A minibinder against an ERCC4 domain-containing protein

The starting design was a 65-residue minibinder that sat against a largely helical patch of an ERCC4 domain-containing protein from Peptostreptococcaceae. All structures and binding effects here were predicted by a model, and experiments might show otherwise.

Target sequence: MLKINAKDYTVMFDTREQDLFIPAVLHKKGIQVKRQKLDTGDYAIEYKDGYIPPVVVERKASCDELISNMLDHRKDANGNNRFIRELQRSKQQGLKVYLLIQDKDYYLKLITGEYRSKVNPKAISGMIISLLAKYPNLHIIAVDKELSPSMVYKILYYELRENLKDMLK

Starting binder sequence: MKGKSRKELEKIVRELAELNKEKLGIPTAPFVEILIKLYDNLEDVIERLVKALKKNGVSTDSVKI

Predicted complex (target, then binder):
């Protein structure tokens, strides 16, 4: 029987995370949090003596931020921008990436084109679906900003729980 | 959208989403049911879908709103 006490885990937020809304809300709810340099993502979880399940949450402040990352013209020799390189690395490392979009209108904007880029919605949606097909380790979840702390906690806690359960098999 | 039930509004959202797919090629199928579940105010969703279709030169007369 697996027991996970609140004192047994800590939500880590990356040292470069500038919007501290999520850590502050989690702290107020009695969830242990700490700043930690993360190689990938903005949030991760640590269990007891340093077990870190291979899952991260990457925060995007808006639909516009995600689109800007996908369309970034600054590319390496292989034609990949920073966003794509991060996804490639995560797949190679067996890291599950939850892309958390703090935009309640995300899905509607992908249909209506209510975003800053002039790239049409068919092209944007096609790019996103193609990324999900290429990177089976990538998950995209959009929520209102006010719900994002709960979502980060739930993702990381249940991923930890399932990973610990798999270790006991 | 005067006096329409939730079920009638959902039908309109689905029809507008289908019009987006047919006329503009936007892959709406994975998103439409999420929209319906996420929004309490489907009248707002309908207004924004209609506005977007008209901006792209697509008539919404085929959908009874």
């Amino acid at each position: 029987m697996l027991k996970i006490n609140a004192k047994d885990y800590t939500v880590m937020f990356d040292t470069r995370e500038q919007d501290l809304f999520i850590p502050a809300v989690l702290h107020k709810k009695g969830i242990q949090v700490k700043r930690q340099k993360l190689d990938t993502g903005d949030y991760a979880i640590e269990y007891k003596d340093g077990y870190i399940p291979p899952v991260v949450v990457e925060r995007k402040a808006s639909c516009d931020e995600l689109i800007s990352n996908m369309l970034d013209h600054r590319k390496d020799a292989n034609g990949n921008n920073r966003f794509i390189r991060e996804l490639q690395r995560s797949k190679q490392q067996g890291l599950k990436v939850y892309l958390l979009i703090q935009d309640k209108d995300y899905y509607l904007k992908l249909i209506t084109g209510e975003y800053r880029s002039k790239v049409n919605p068919k092209a944007i949606s096609g790019m996103i679906i193609s990324l999900l097909a290429k990177y089976p380790n990538l998950h995209i979840i959009a929520v209102d900003k006010e719900l994002s702390p709960s979502m980060v906690y739930k993702i990381l806690y249940y991923e930890l729980r399932e990973n610990l359960k798999d270790m006991l098999k | 959208m005067k006096g329409k039930s939730r079920k009638e509004l959902e039908k309109i959202v689905r029809e507008l989403a289908e019009l987006n797919k047919e006329k503009l090629g936007i892959p709406t199928a994975p998103f439409v049911e999420i929209l319906i579940k996420l929004y309490d105010n489907l009248e707002d969703v309908i207004e924004r879908l209609v506005k977007a279709l008209k901006k792209n030169g697509v008539s919404t007369d085929s959908v009874k709103i």

The middle of the interface was hydrophobic. From the binder's second helix, F31, I34, L35 and L38 gathered around the target's Y107, while L49 and A52 of the third helix covered the target's L108, I111 and T112. The binder's N20, in the first helix, and its loop residues I26 and T28 also leaned on I111, with P27 lying against the target's S125 and I129. Polar contacts completed the site: binder Y39 made a hydrogen bond to target D105, and binder R48 formed salt bridges with target D105 and E114. Every edit was made in the binder, on the current lead, which at first was this design.

The first candidate, Y39D, was inferior by the score. In its loop, the tyrosine had both bonded to the target's D105 and rested on L108, whereas the aspartate variant could not be placed reliably. A carboxylate would probably repel D105, and so short a side chain would offer L108 little cover.

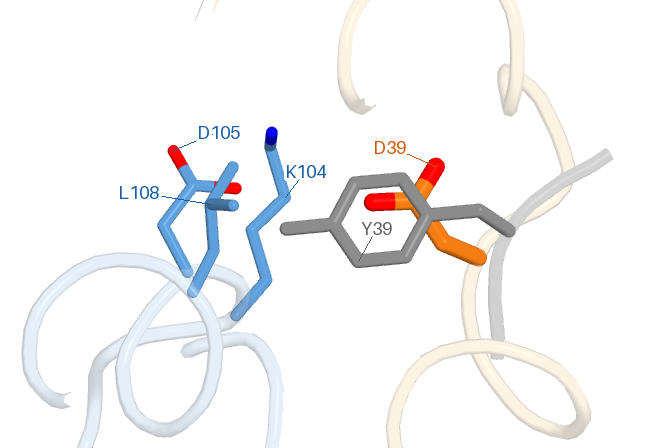
Y39D is shown with target K104, D105 and L108, with the old side chain in gray, the new one in orange and the target's residues in blue. In every panel, a dashed line is a polar contact in that particular model; the description keeps to bonds found in a majority of the models.

With L49N, computed binding went down. The leucine had reached from the third helix to the target's L108 and I111, and no dependable pose emerged with asparagine. The two side chains are of roughly similar size, so the likely cost was putting an amide against hydrocarbon that could not satisfy its hydrogen bonds.

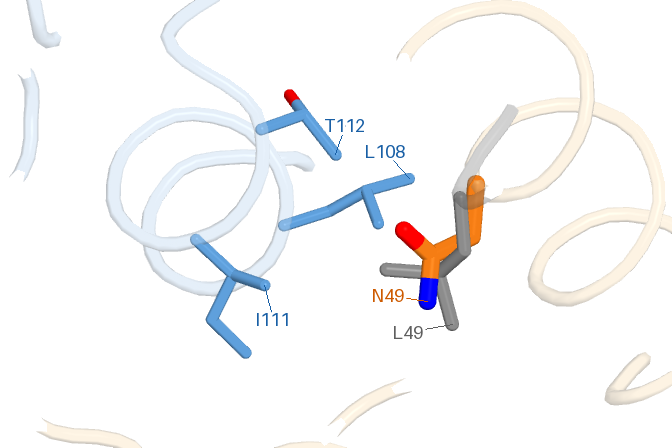
L49N is shown with target L108, I111 and T112.

A52Y, one turn along the same helix, was far inferior to the current lead by the score. Alanine had put just a methyl group against the target's T112. The variant's position was uncertain, but I suspect the two surfaces came too close there to admit an aromatic ring.

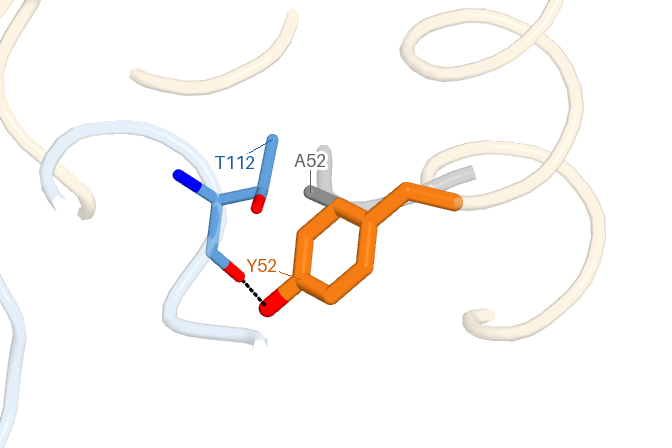
A52Y appears beside target T112.

Computed binding fell with F31Q. This phenylalanine in the second helix had touched the target's Y107, L110, I111 and S125, and the model settled on no clear arrangement without it. A flexible, polar glutamine was presumably a poor substitute for a broad ring in that mostly nonpolar site.

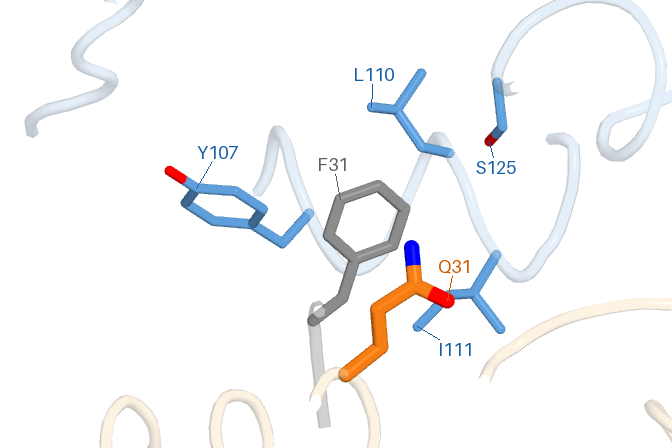
F31Q is drawn among target Y107, L110, I111 and S125.

The next candidate carried L35F and scored as inferior. Leucine had lain across the target's Y107 and L108 from the second helix, but the phenylalanine's contacts could not be trusted. Since the edit kept the position hydrophobic, the trouble was more likely the ring's bulk or flat shape.

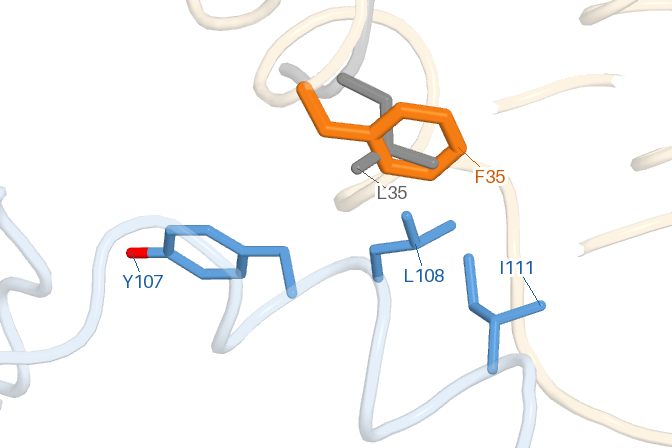
L35F is shown with target Y107, L108 and I111.

L38E lowered computed binding. The leucine, at the end of the second helix, had rested against the target's Y107, and the glutamate variant had no well-defined placement. A charged group is costly to strip of water, which may have made it a poor partner for the tyrosine ring.

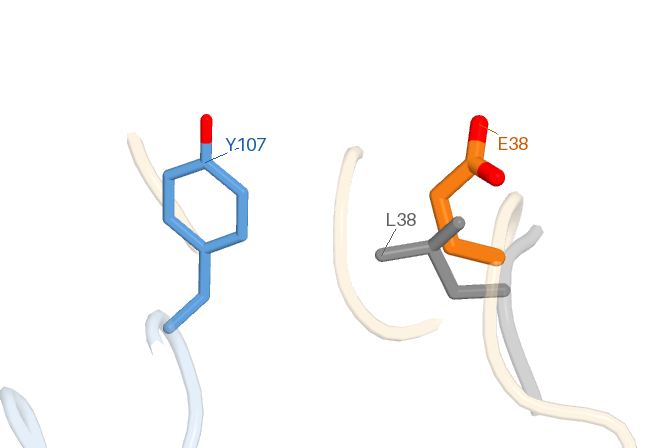
L38E appears next to target Y107.

Back at position 35, L35H sent computed binding sharply down. Nothing reliable in the model replaced the leucine's contacts with target Y107 and L108. Taken with L35F, this suggested that the site preferred an aliphatic side chain to a ring, and that a polar ring suited it even less.

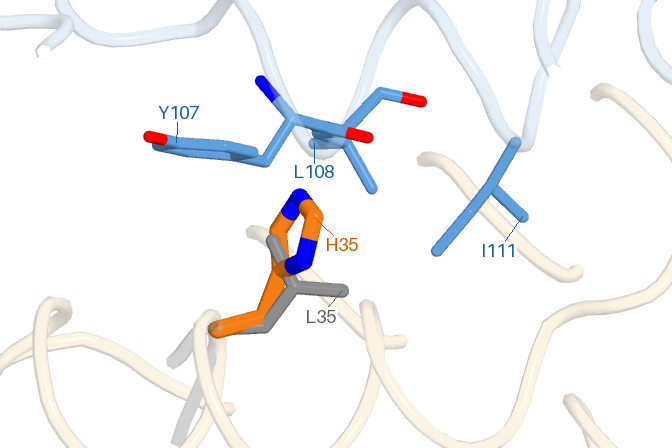
L35H is drawn with target Y107, L108 and I111.

L24G, in the first helix, proved far inferior by the score. The leucine had only grazed the target's K122, and the variant could not be positioned with confidence, so the contacts did not explain so large a loss. Glycine tends to destabilize helices, and it may have loosened the support for the binding loop that followed.

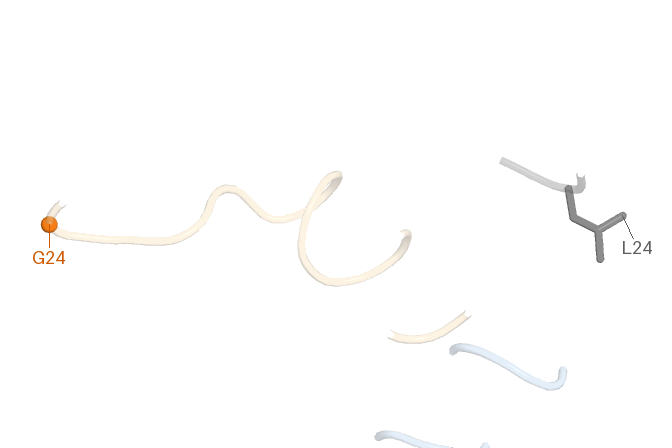
L24G is shown with the variant laid onto the earlier design's pose.

With Y39H, computed binding went up by a large margin, and this candidate became the current lead. Histidine kept the hydrogen bond to the target's D105 but gave up the tyrosine's contact with L108, while the binder's V45 came to rest on that leucine. The smaller ring may have reached D105 while letting the third helix settle closer. Part of the benefit could therefore have arisen away from the edited residue.

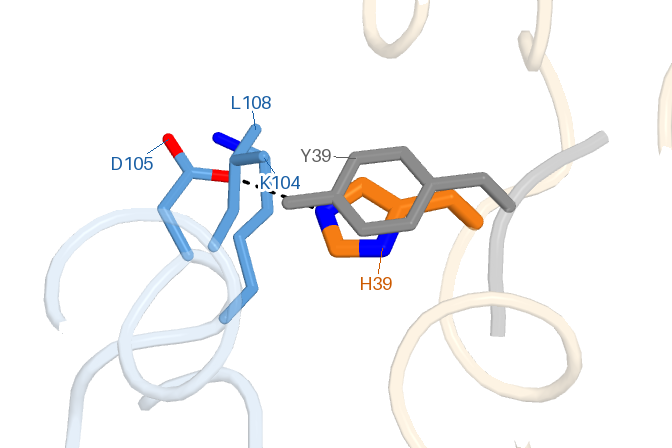
Y39H is shown with target K104, D105 and L108.

On that background, F31L was far inferior by the score. The ring had spanned the target's Y107, L110, I111 and S125, and the leucine variant yielded no trustworthy complex. With both glutamine and leucine falling short, hydrophobicity alone seemed insufficient, and the size and flat face of phenylalanine probably mattered too.

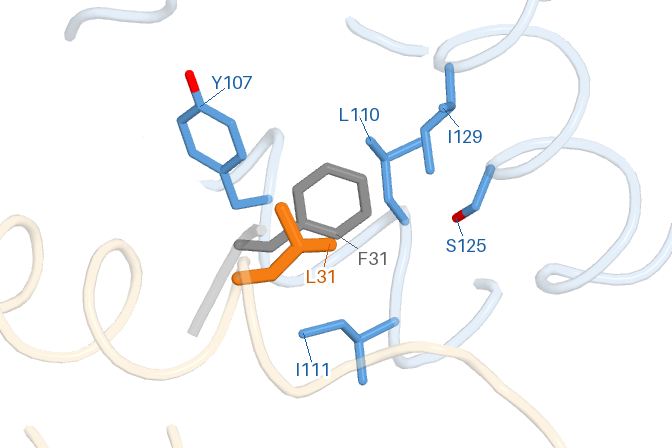
F31L is drawn among target Y107, L110, I111, S125 and I129.

H39N brought computed binding down from that of the current lead. Where histidine had made a hydrogen bond to the target's D105, asparagine only brushed it. An amide can donate such a bond, but this shorter side chain apparently lacked the reach or the angle, so histidine stayed.

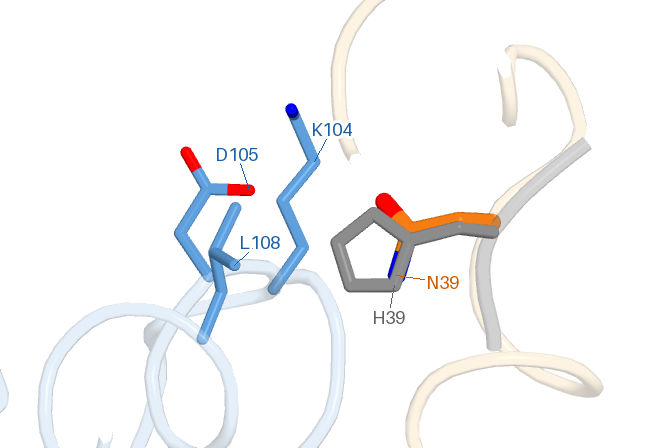
H39N appears with target K104, D105 and L108.

By the score, L49R was far inferior. The leucine's contacts with target L108 and I111 gave way to an arrangement too uncertain to interpret. As with asparagine earlier, a polar group was probably unwelcome on this nonpolar patch, and arginine added both charge and length.

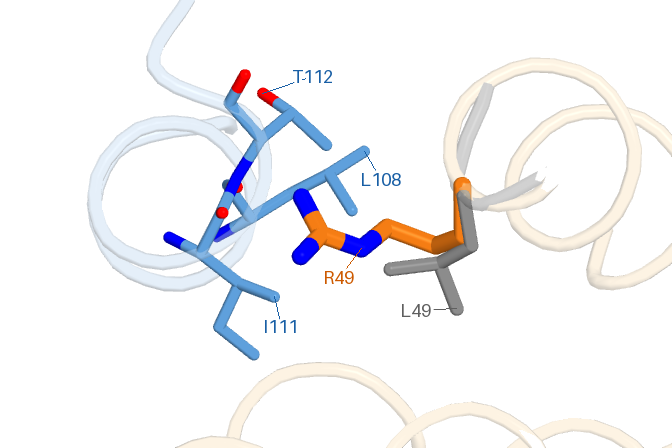
L49R is shown with target L108, I111 and T112, with the variant laid onto the earlier design's pose.

I34M was superior by the score and joined H39 in the current lead. Methionine lay against the target's Y107, as isoleucine had, and the new contacts appeared elsewhere on the second helix: binder F31 reached target I129, and binder L38 met A142 on a target strand. Removing isoleucine's branch near the backbone may have allowed the helix to seat more comfortably.

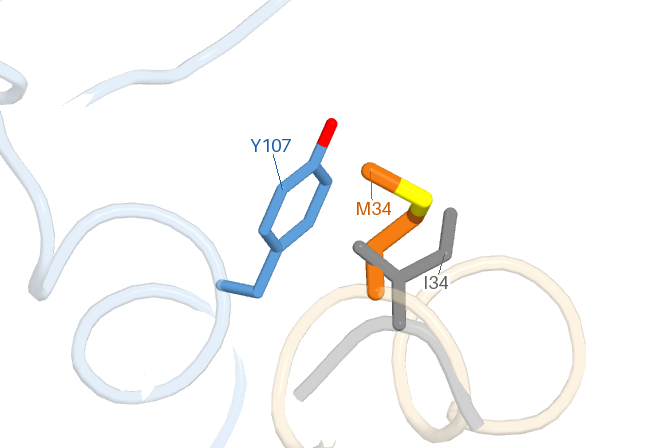
I34M is drawn beside target Y107.

Computed binding dropped steeply with G25W. The loop glycine had made only glancing contact with the target's K122, and the tryptophan variant had no reliable pose, so the contacts said little about the cause. The turn out of the first helix may have needed backbone angles that glycine adopts easily, or it may have lacked room for an indole.

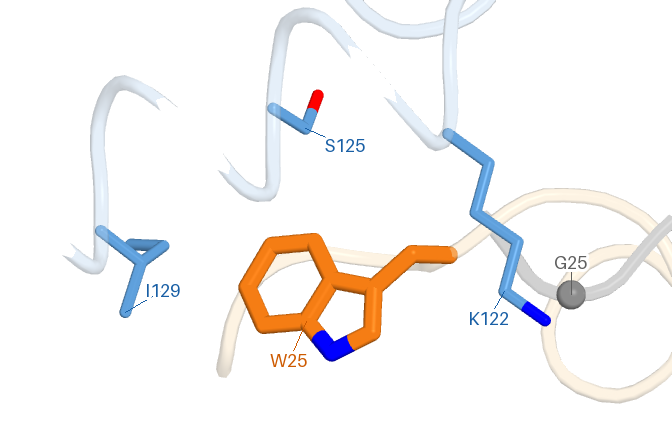
G25W is shown with target K122, S125 and I129.

The candidate with L49E came out far inferior by the score. Leucine had sat snugly on the target's L108 and I111, whereas glutamate merely skimmed those residues and T112. The disturbance also spread, as binder L38 lost target A142 and binder H39 lost its hydrogen bond to D105. A charge that resisted burial probably shifted the binder, in keeping with the losses for the other polar residues tried here.

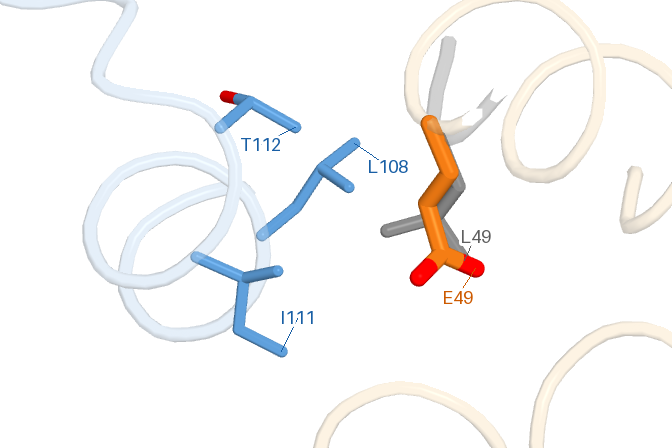
L49E appears with target L108, I111 and T112.

M34Q raised computed binding and was carried into the current lead. Glutamine stayed against the target's Y107, and the binder's L38 gained a contact with target K104. Like methionine, glutamine is flexible and unbranched near the backbone, and its amide might suit a partly exposed position. That reading fitted all three residues seen here, although their shared contact with Y107 did not itself explain the order.

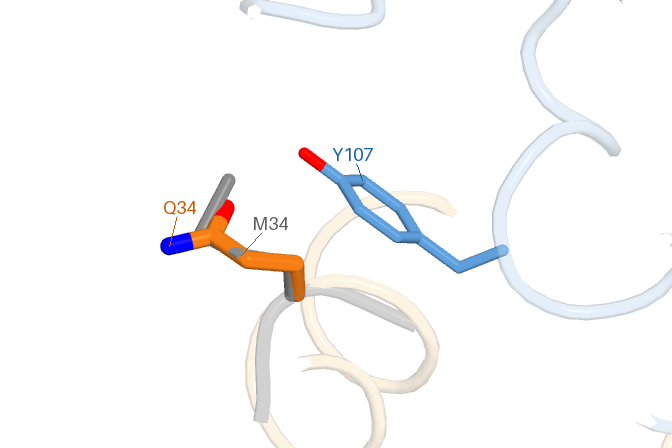
M34Q is drawn next to target Y107.

That candidate was the best overall. It differed from the start by Y39H and I34Q, was far superior to it by the score, and had a confidently predicted interface.

Final binder sequence: MKGKSRKELEKIVRELAELNKEKLGIPTAPFVEQLIKLHDNLEDVIERLVKALKKNGVSTDSVKI

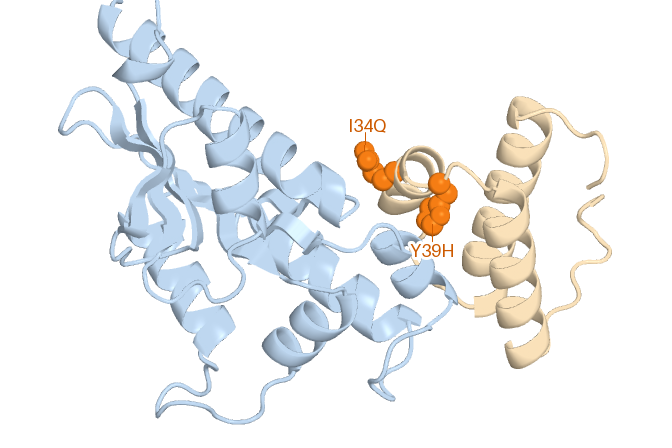
The whole final complex is shown with the target in pale blue, the binder in pale orange and the side chains changed by I34Q and Y39H as orange spheres.

What the predictions favored against this target was a closely fitted nonpolar surface over its Y107, L108, L110 and I111. On the binder, that meant phenylalanine at 31 and leucines at 35, 38 and 49, supported by V45, with a small alanine at 52 facing target T112. Around that core, binder N20, I26, P27 and T28 kept their contacts, and R48 kept its salt bridges to target D105 and E114, though no edit tested these residues or V45.

The gains came at binder positions 34 and 39. A flexible side chain did well at 34 beside target Y107, glutamine more so than methionine. Histidine was the best residue tried at 39, near target D105, but its hydrogen bond was not among the contacts of the final model, so that bond may not be the whole explanation. The predictions also favored keeping L24 and G25, despite how little they touched the target. They argued against polar or charged residues at 49, acids at 38 or 39, rings at 35 or 52, and smaller replacements for the phenylalanine at 31.